Target, a STAS domain-containing protein from Burkholderiales (possibly a single domain of it): MLLLPAVITHAEVPHVLSLFKQTLDKAAAAGNVDAAMLTVDGSALQRFDSSALAVLLECQRMARAKGRAFAVQSLPQRLTELARLYGVDGLLQSA

Starting binder, a nanobody of 113 residues: EVQLVESGGGVVQPGGSLRLSCVASRILSSDDTMAWYRQTPGNQRDWLATIYPGDYTSYADSVKGRFTVSRDNAKNTVYLQMNSLRPEDTALYYCRDFDTNYWGQGTLVTVSS

Predicted structure:
Amino acid sequence: MLLLPAVITHAEVPHVLSLFKQTLDKAAAAGNVDAAMLTVDGSALQRFDSSALAVLLECQRMARAKGRAFAVQSLPQRLTELARLYGVDGLLQSA
Amino acid sequence: EVQLVESGGGVVQPGGSLRLSCVASRILSSDDTMAWYRQTPGNQRDWLATIYPGDYTSYADSVKGRFTVSRDNAKNTVYLQMNSLRPEDTALYYCRDFDTNYWGQGTLVTVSS
């Protein structure tokens, strides 16, 4: 599971993707019971723009490339609304 | 099963300091993600601070500059140093292990004169 950091704008995108890659690699090495599912938790996210959507969609693509299901949880309501505005809310499955 | 035990809570005056500890029953390393949350009655748990792999840290705006998360892997312990405490910091404080998705039982912090 990856906990999103508090701020995601353009400047944070490379770092957040690096954190997710480390999470993906650690899950592959651990071989846990739910190794097929990767979850991203948004409970810490406080400030963001549309870069947060781009990050989530890229995380989903990276997980699928490794044959893993991807889910999000505890996203701020404002981010969920932004996803709806951009027409991508159906692409992000809830855990 | 992984257990997390928080400690170090107590009663403190406004402006005071406390250090909370979270001891894990498993071996922790610099590759683990650990976080602190707090909860007041009738509310959801609020995120406060996270320590990521490589000791990268992130803080909620409400505590940034006052709280510091750290770890000592030799002791399987994560710390929350809380300075400049305010009455609104009164809550039950939890640690969370993101590798196992377990929570601790919580330690109570009361800030009052």

The site took in the target's N-terminal stretch from Met1 to Ala6, a helical face bearing His15, Leu19, Gln22 and Lys26, and a patch around Asp41, Ser43 and Ala44. It offered hydrophobic side chains, accessible backbone and charges of both signs. The nanobody approached it with all three CDR loops and some framework residues.

Numbering runs sequentially along each chain, not by an antibody scheme, and residues below belong to the binder unless marked as the target's. All structures and changes in binding were computed, and none was measured.

## Round 1: positions 32 and 96

With tryptophan in place of Asp32 and asparagine in place of Arg96, the variant scored below the starting design. Asp32 in CDR1 had formed a salt bridge with target Lys26, and Arg96 in CDR3 another with target Asp41. The variant could not be placed reliably on the target. Neutral side chains cannot form salt bridges, which may explain the decline.

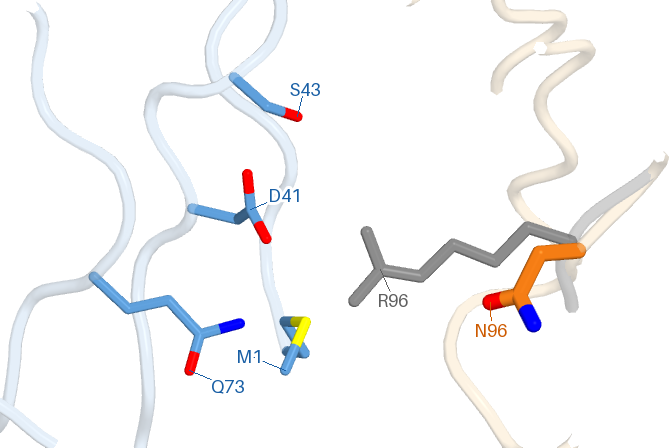
Asparagine in place of Arg96, overlaid on the earlier pose near target Met1, Asp41 and Ser43, with the old side chain gray, the new one orange and target residues blue. The close-ups each come from a single predicted structure, whose polar contacts are dashed; the text follows the consensus of the predictions, so the two can differ.

## Round 2: positions 53 and 56

Asparagine in place of Pro53, together with phenylalanine in place of Tyr56, was predicted to be damaging relative to the start. In CDR2, Pro53 had only grazed target Gln22, while Tyr56 had rested against target His15. No dependable complex emerged, and the old contacts did not explain the loss.

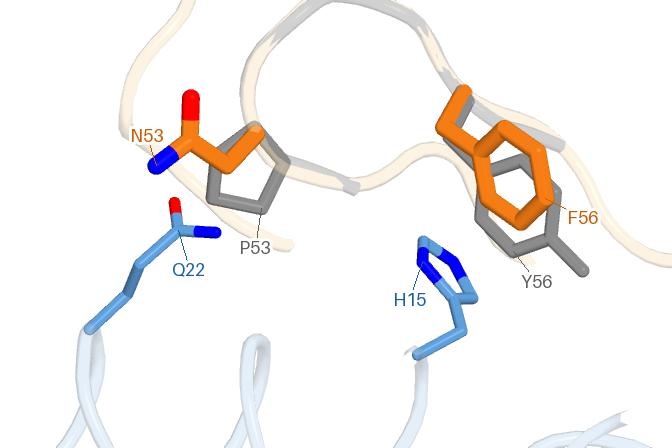
Asparagine in place of Pro53 and phenylalanine in place of Tyr56, overlaid on the earlier pose beside target His15 and Gln22.

## Round 3: positions 50 and 58

A variant with lysine in place of Thr50 and glutamine in place of Ser58 was expected to be a weaker binder than the start. Thr50 had packed against target Leu3, and Ser58 had hydrogen-bonded to the backbone of target Ala6. Longer side chains may have crowded this part of CDR2, although their placement was uncertain.

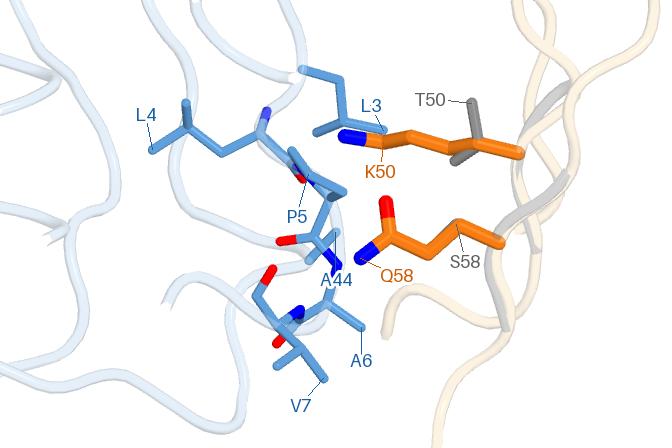
Lysine in place of Thr50 and glutamine in place of Ser58, overlaid on the earlier pose along target Leu3 to Val7.

## Round 4: positions 53, 58 and 99

Asparagine in place of Pro53, aspartate in place of Ser58 and isoleucine in place of Asp99 together scored above the start, giving a new best design so far.

The amide of Asn53 hydrogen-bonded to target Gln22, which a proline side chain cannot do. Asp58 preserved the bond to the backbone of target Ala6. In CDR3, Ile99 traded a salt bridge with target Lys26 for packing against it, a contact that lysine's long hydrocarbon stem allows. Tyr56 meanwhile lost its packing on target His15. No single substitution could be credited with the gain.

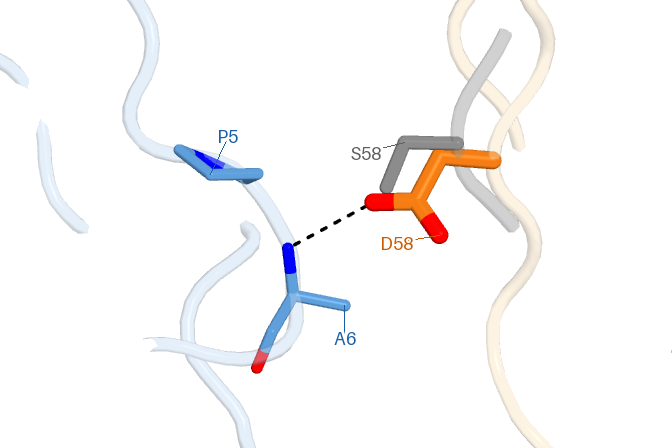
Aspartate in place of Ser58, beside target Pro5 and Ala6.

## Round 5: positions 52 and 96

Glutamate in place of Tyr52 and lysine in place of Arg96 were predicted to be very damaging to the round 4 design. Tyr52 in CDR2 had linked two parts of the target, hydrogen-bonding to its Leu3 backbone and leaning on its Leu19. Arg96 had paired with target Asp41. The new arrangement was unclear, but a carboxylate probably suits leucine poorly, and lysine lacks arginine's broad hydrogen-bonding head.

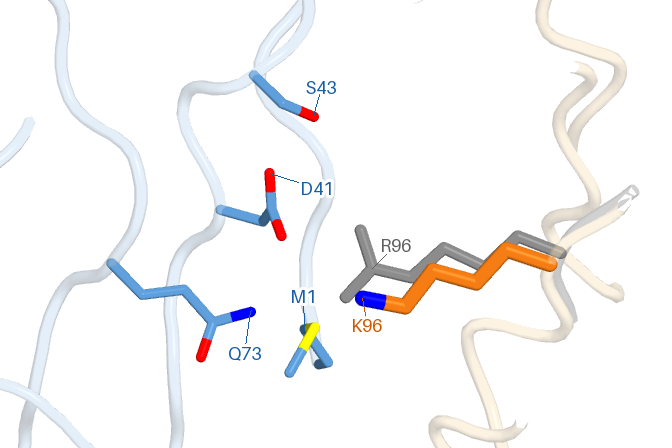
Lysine in place of Arg96, among target Met1, Asp41, Ser43 and Gln73.

## Round 6: positions 52, 53 and 98

Combining phenylalanine in place of Tyr52, glycine in place of Asn53 and tryptophan in place of Phe98 gave a variant that scored far below the round 4 design. It lacked the hydroxyl that presumably bonded to the target's Leu3 backbone and the amide that had reached target Gln22. It also had a larger ring where Phe98 had met target Met1 and Leu3. Without a trustworthy structure, any of these could have been responsible.

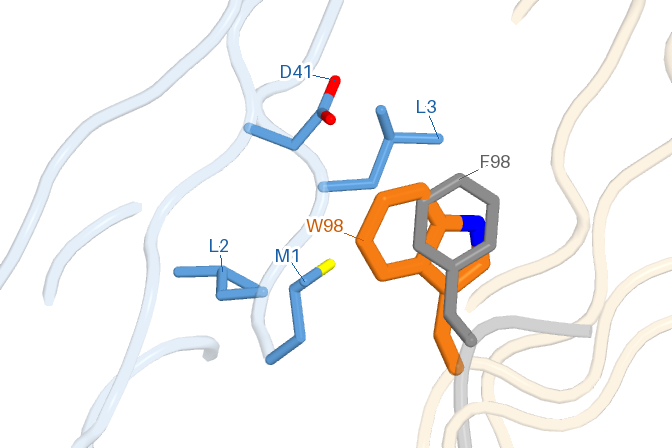
Tryptophan in place of Phe98, near target Met1, Leu2, Leu3 and Asp41.

## Round 7: positions 56 and 58

Glutamine in place of Tyr56 and phenylalanine in place of Asp58 were expected to make a much weaker binder than the best design so far. Tyr56 had been only brushing target His15, whereas Asp58 had bonded to the backbone of target Ala6. A phenyl ring cannot supply that hydrogen bond, a plausible cost, though the variant's position remained unsettled.

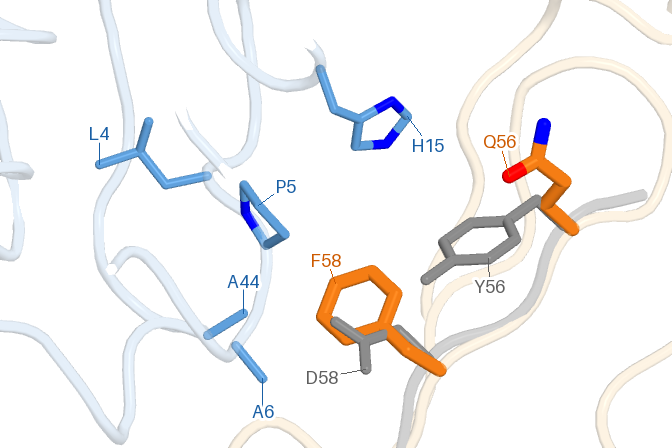
Glutamine in place of Tyr56 and phenylalanine in place of Asp58, overlaid on the earlier pose near target Pro5, Ala6 and His15.

## Round 8: positions 52 and 56

With aspartate in place of Tyr52 and glutamate in place of Tyr56, the nanobody scored far below the round 4 design. No reliable complex was obtained. Carboxylates replaced the rings that had faced target Leu3, Leu19 and His15. Charged groups are costly to strip of water, so they probably suited this largely hydrophobic surface poorly.

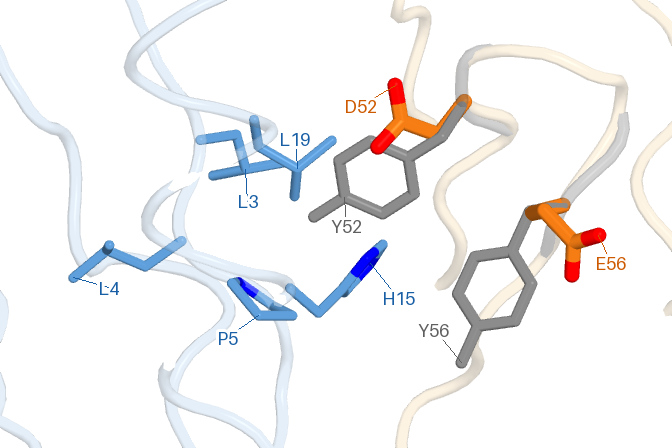
Aspartate in place of Tyr52 and glutamate in place of Tyr56, overlaid on the earlier pose near target Leu3, His15 and Leu19.

## Round 9: positions 28 and 54

Isoleucine in place of Leu28 and proline in place of Gly54 were predicted to be highly advantageous over the round 4 design, and both were carried forward.

Neither position made steady contact with the target, before or after. Elsewhere, Tyr56 regained its packing on target His15, while Asn53 lost its hydrogen bond to target Gln22. That exchange hardly explained so large a gain. Proline restricts the backbone far more than glycine and may have steadied CDR2, but its effect was not separated from that of Ile28 in CDR1.

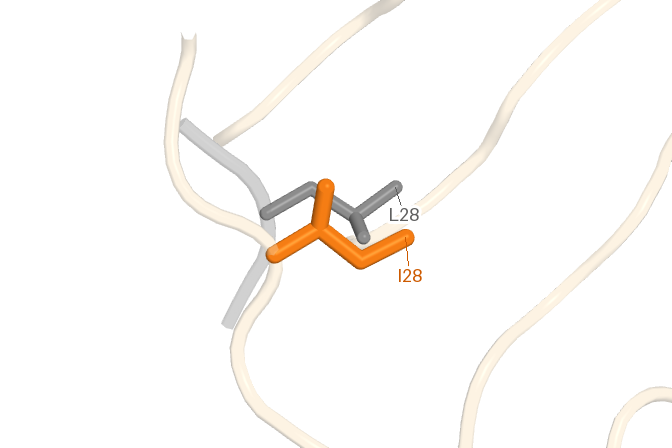
Isoleucine in place of Leu28, with no target residue close enough to draw.

## Round 10: positions 58 and 98

Serine in place of Asp58 and arginine in place of Phe98 left the variant scoring far below the round 9 design. Its binding geometry was uncertain. Serine had bonded to the backbone of target Ala6 at the start, just as aspartate did later. Suspicion therefore fell more on arginine, which brought a charge where Phe98 had covered the target's hydrophobic Met1 and Leu3.

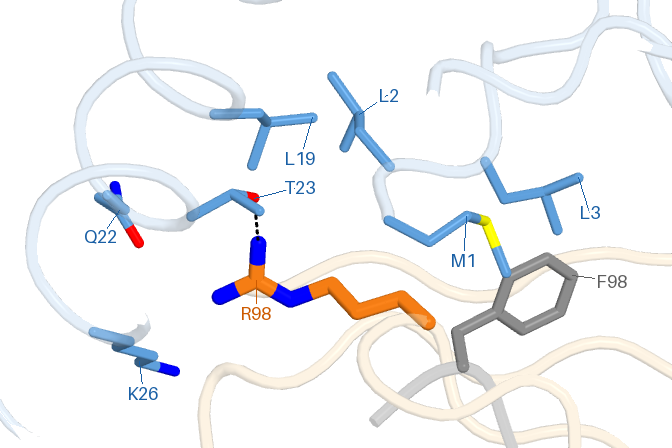
Arginine in place of Phe98, with target Met1, Leu3, Leu19, Gln22 and Lys26.

## Round 11: positions 50, 52 and 59

Isoleucine in place of Thr50, arginine in place of Tyr52 and asparagine in place of Tyr59 were predicted to damage the best design so far severely. Thr50 and Tyr52 had both engaged target Leu3, while Tyr59 had only skimmed target Ala6. Losing the Tyr52 ring beside target Leu19 may have mattered, but the new contacts could not be established.

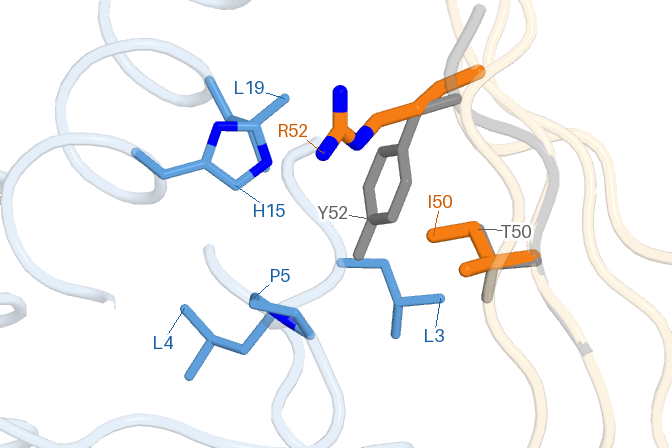
Isoleucine in place of Thr50 and arginine in place of Tyr52, overlaid on the earlier pose near target Leu3, Pro5 and Leu19.

## Round 12: positions 28, 99 and 101

A variant carrying leucine in place of Ile28, glutamate in place of Ile99 and aspartate in place of Asn101 was expected to be a far weaker binder than the round 9 design. By then Ile99 touched target Lys26 only lightly, and Asn101 lay against target Met1. Glutamate might have paired with that lysine, but no convincing complex appeared. Added negative charge in CDR3, the reversal at position 28, or both may have been costly.

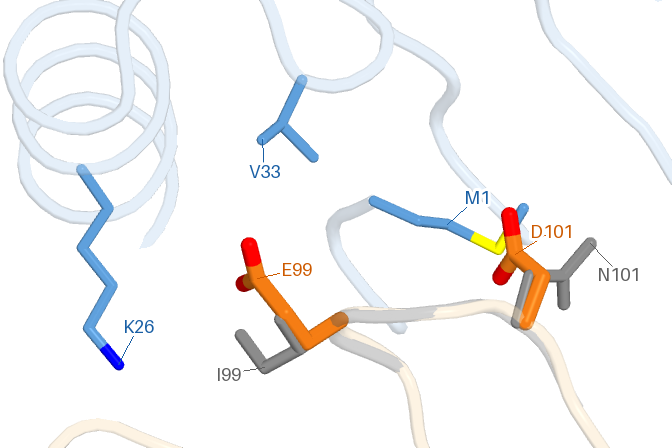
Glutamate in place of Ile99 and aspartate in place of Asn101, overlaid on the earlier pose near target Met1, Lys26 and Val33.

## Round 13: positions 32, 52 and 58

Serine in place of Asp32, glycine in place of Tyr52 and serine in place of Asp58 together scored far below the best design so far. The variant had no well-defined placement. Serine could in principle still bond to target Ala6, but the Asp32 charge facing target Lys26 was gone, as was the whole side chain spanning target Leu3 and Leu19. Either loss could have contributed.

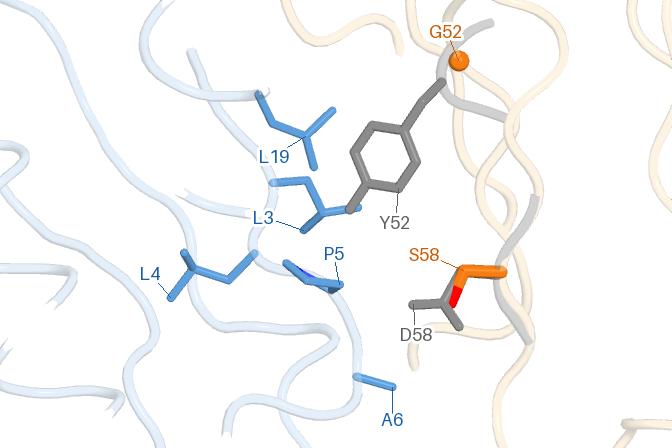
Glycine in place of Tyr52 and serine in place of Asp58, overlaid on the earlier pose near target Leu3, Ala6 and Leu19.

## Round 14: positions 50 and 56

With serine in place of Thr50 and phenylalanine in place of Tyr56, the nanobody was expected to be a stronger binder than the round 9 design, and it became the best design so far.

Ser50, smaller by a methyl group, kept only marginal contact with target Leu3, and Tyr52 now packed against that leucine. Phe56 retained tyrosine's contacts with target His15 and Leu19 and added target Pro5. The rings may thus have fitted the hydrophobic surface more closely. Phe56 had also appeared in the lower-scoring variant of round 2, so any benefit from it may depend on its neighbours.

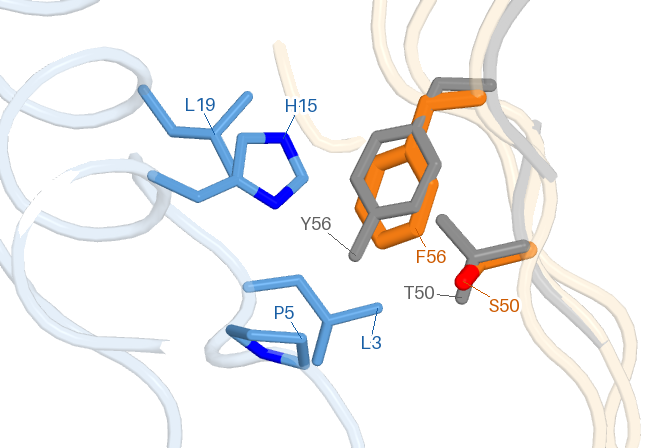
Serine in place of Thr50 and phenylalanine in place of Tyr56, with target Leu3, Pro5, His15 and Leu19.

## Round 15: positions 31 and 96

Glycine in place of Asp31 and lysine in place of Arg96 were predicted to be very damaging to the round 14 design. Gly31 kept the backbone hydrogen bond to target Lys26 but lost the salt bridge to it. Lys96 still paired with target Asp41, while Phe56 lost its packing on target Leu19. The missing contacts may explain the drop, though lysine could also have been an imperfect stand-in for arginine.

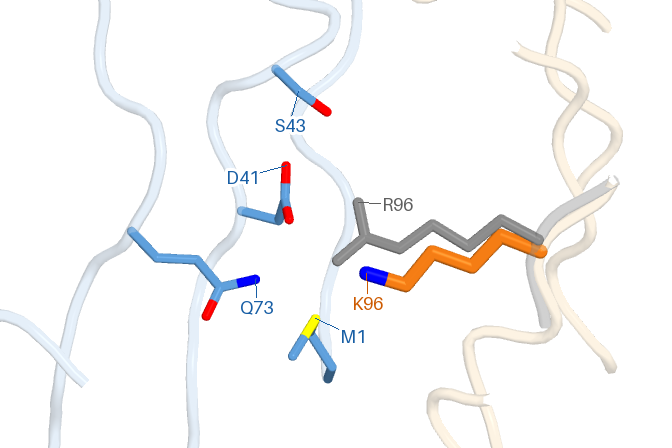
Lysine in place of Arg96, beside target Met1, Asp41, Ser43 and Gln73.

## Round 16: positions 52 and 98

The pairing of leucine in place of Tyr52 with tryptophan in place of Phe98 scored far below the best design so far. Both new residues were hydrophobic, yet the complex could not be modelled with confidence. Leucine's side chain cannot hydrogen-bond to the target's Leu3 backbone, and tryptophan may have been too bulky where Phe98 had fitted against target Met1, Leu3 and Asp41.

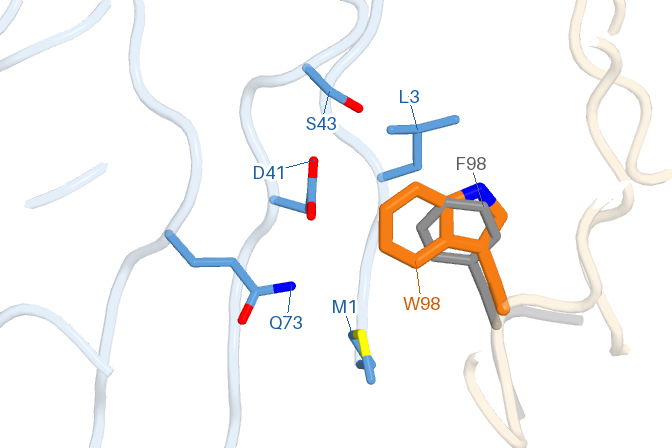
Tryptophan in place of Phe98, among target Met1, Leu3, Asp41, Ser43 and Gln73.

## Round 17: positions 31, 50 and 96

Asparagine in place of Asp31, lysine in place of Ser50 and tyrosine in place of Arg96 were expected to yield a much weaker binder than the round 14 design. They removed charges that had paired with target Lys26 and Asp41, and introduced a long, charged side chain where serine had sat by target Leu3. Each was a plausible liability, but no reliable structure distinguished them.

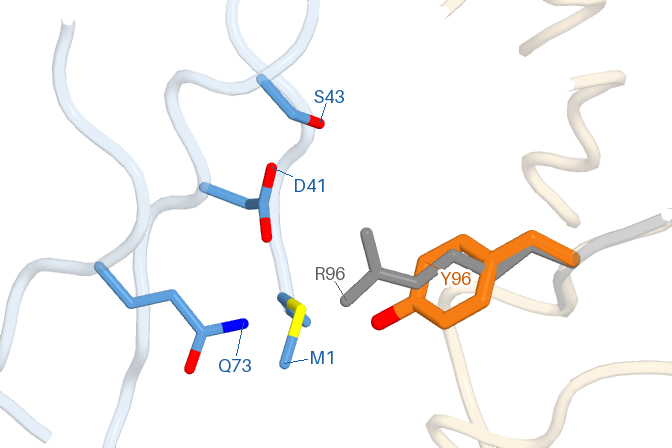
Tyrosine in place of Arg96, overlaid on the earlier pose near target Met1, Asp41, Ser43 and Gln73.

## Round 18: positions 50 and 52

Aspartate in place of Ser50 and tryptophan in place of Tyr52 were predicted to do great damage to the best design so far. How the variant would sit was unclear. A charge beside target Leu3 was probably unfavorable, and tryptophan, although aromatic, may not have reproduced tyrosine's backbone hydrogen bond or its fit against target Leu3 and Leu19.

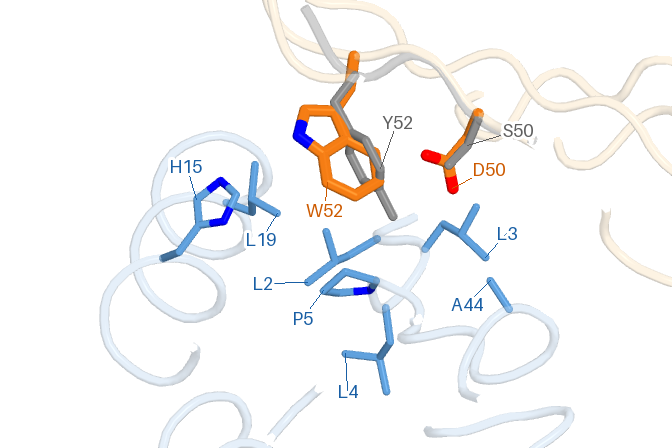
Aspartate in place of Ser50 and tryptophan in place of Tyr52, overlaid on the earlier pose near target Leu3, Pro5 and Leu19.

## The overall best design

The round 14 design was the best overall and scored far above the start. It carried Ile28, Ser50, Asn53, Pro54, Phe56, Asp58 and Ile99, and its interface was predicted with confidence.

Its sequence: EVQLVESGGGVVQPGGSLRLSCVASRIISSDDTMAWYRQTPGNQRDWLASIYNPDFTDYADSVKGRFTVSRDNAKNTVYLQMNSLRPEDTALYYCRDFITNYWGQGTLVTVSS

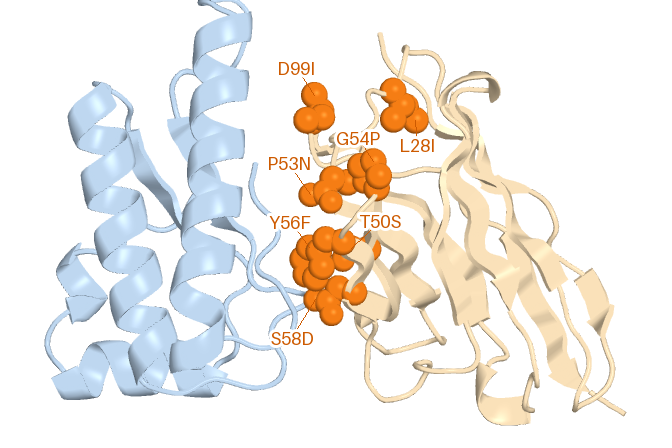
The whole final complex, with the target pale blue, the binder pale orange and side chains that differ from the start as orange spheres.

## What this target wants from a binder

The predictions favored an aromatic center: Tyr52 against target Leu3 and Leu19, Phe56 against target Pro5, His15 and Leu19, and Phe98 against target Met1, Leu3 and Asp41. Tyr52 also bonded to the target's backbone, and every variant replacing it scored far lower, though always with other substitutions present.

Around that center they favored complementary charges, with Asp31 and Asp32 facing target Lys26 and Arg96 facing target Asp41. Short polar side chains suited position 58, by the backbone of target Ala6, and small neutral ones suited position 50. Asn101 lay on target Met1, framework Tyr37 bonded to target Ser43, and Trp47 covered target Ala6, Ala44 and Gln46. Ile28 and Pro54 were favored as a pair despite making no steady contact.

Since no substitution was tested alone, the warnings remain inferences. The predictions disfavored removing the salt bridges at positions 31, 32 and 96, placing charges against the target's leucines, and putting bulkier side chains at positions 50, 58 and 98.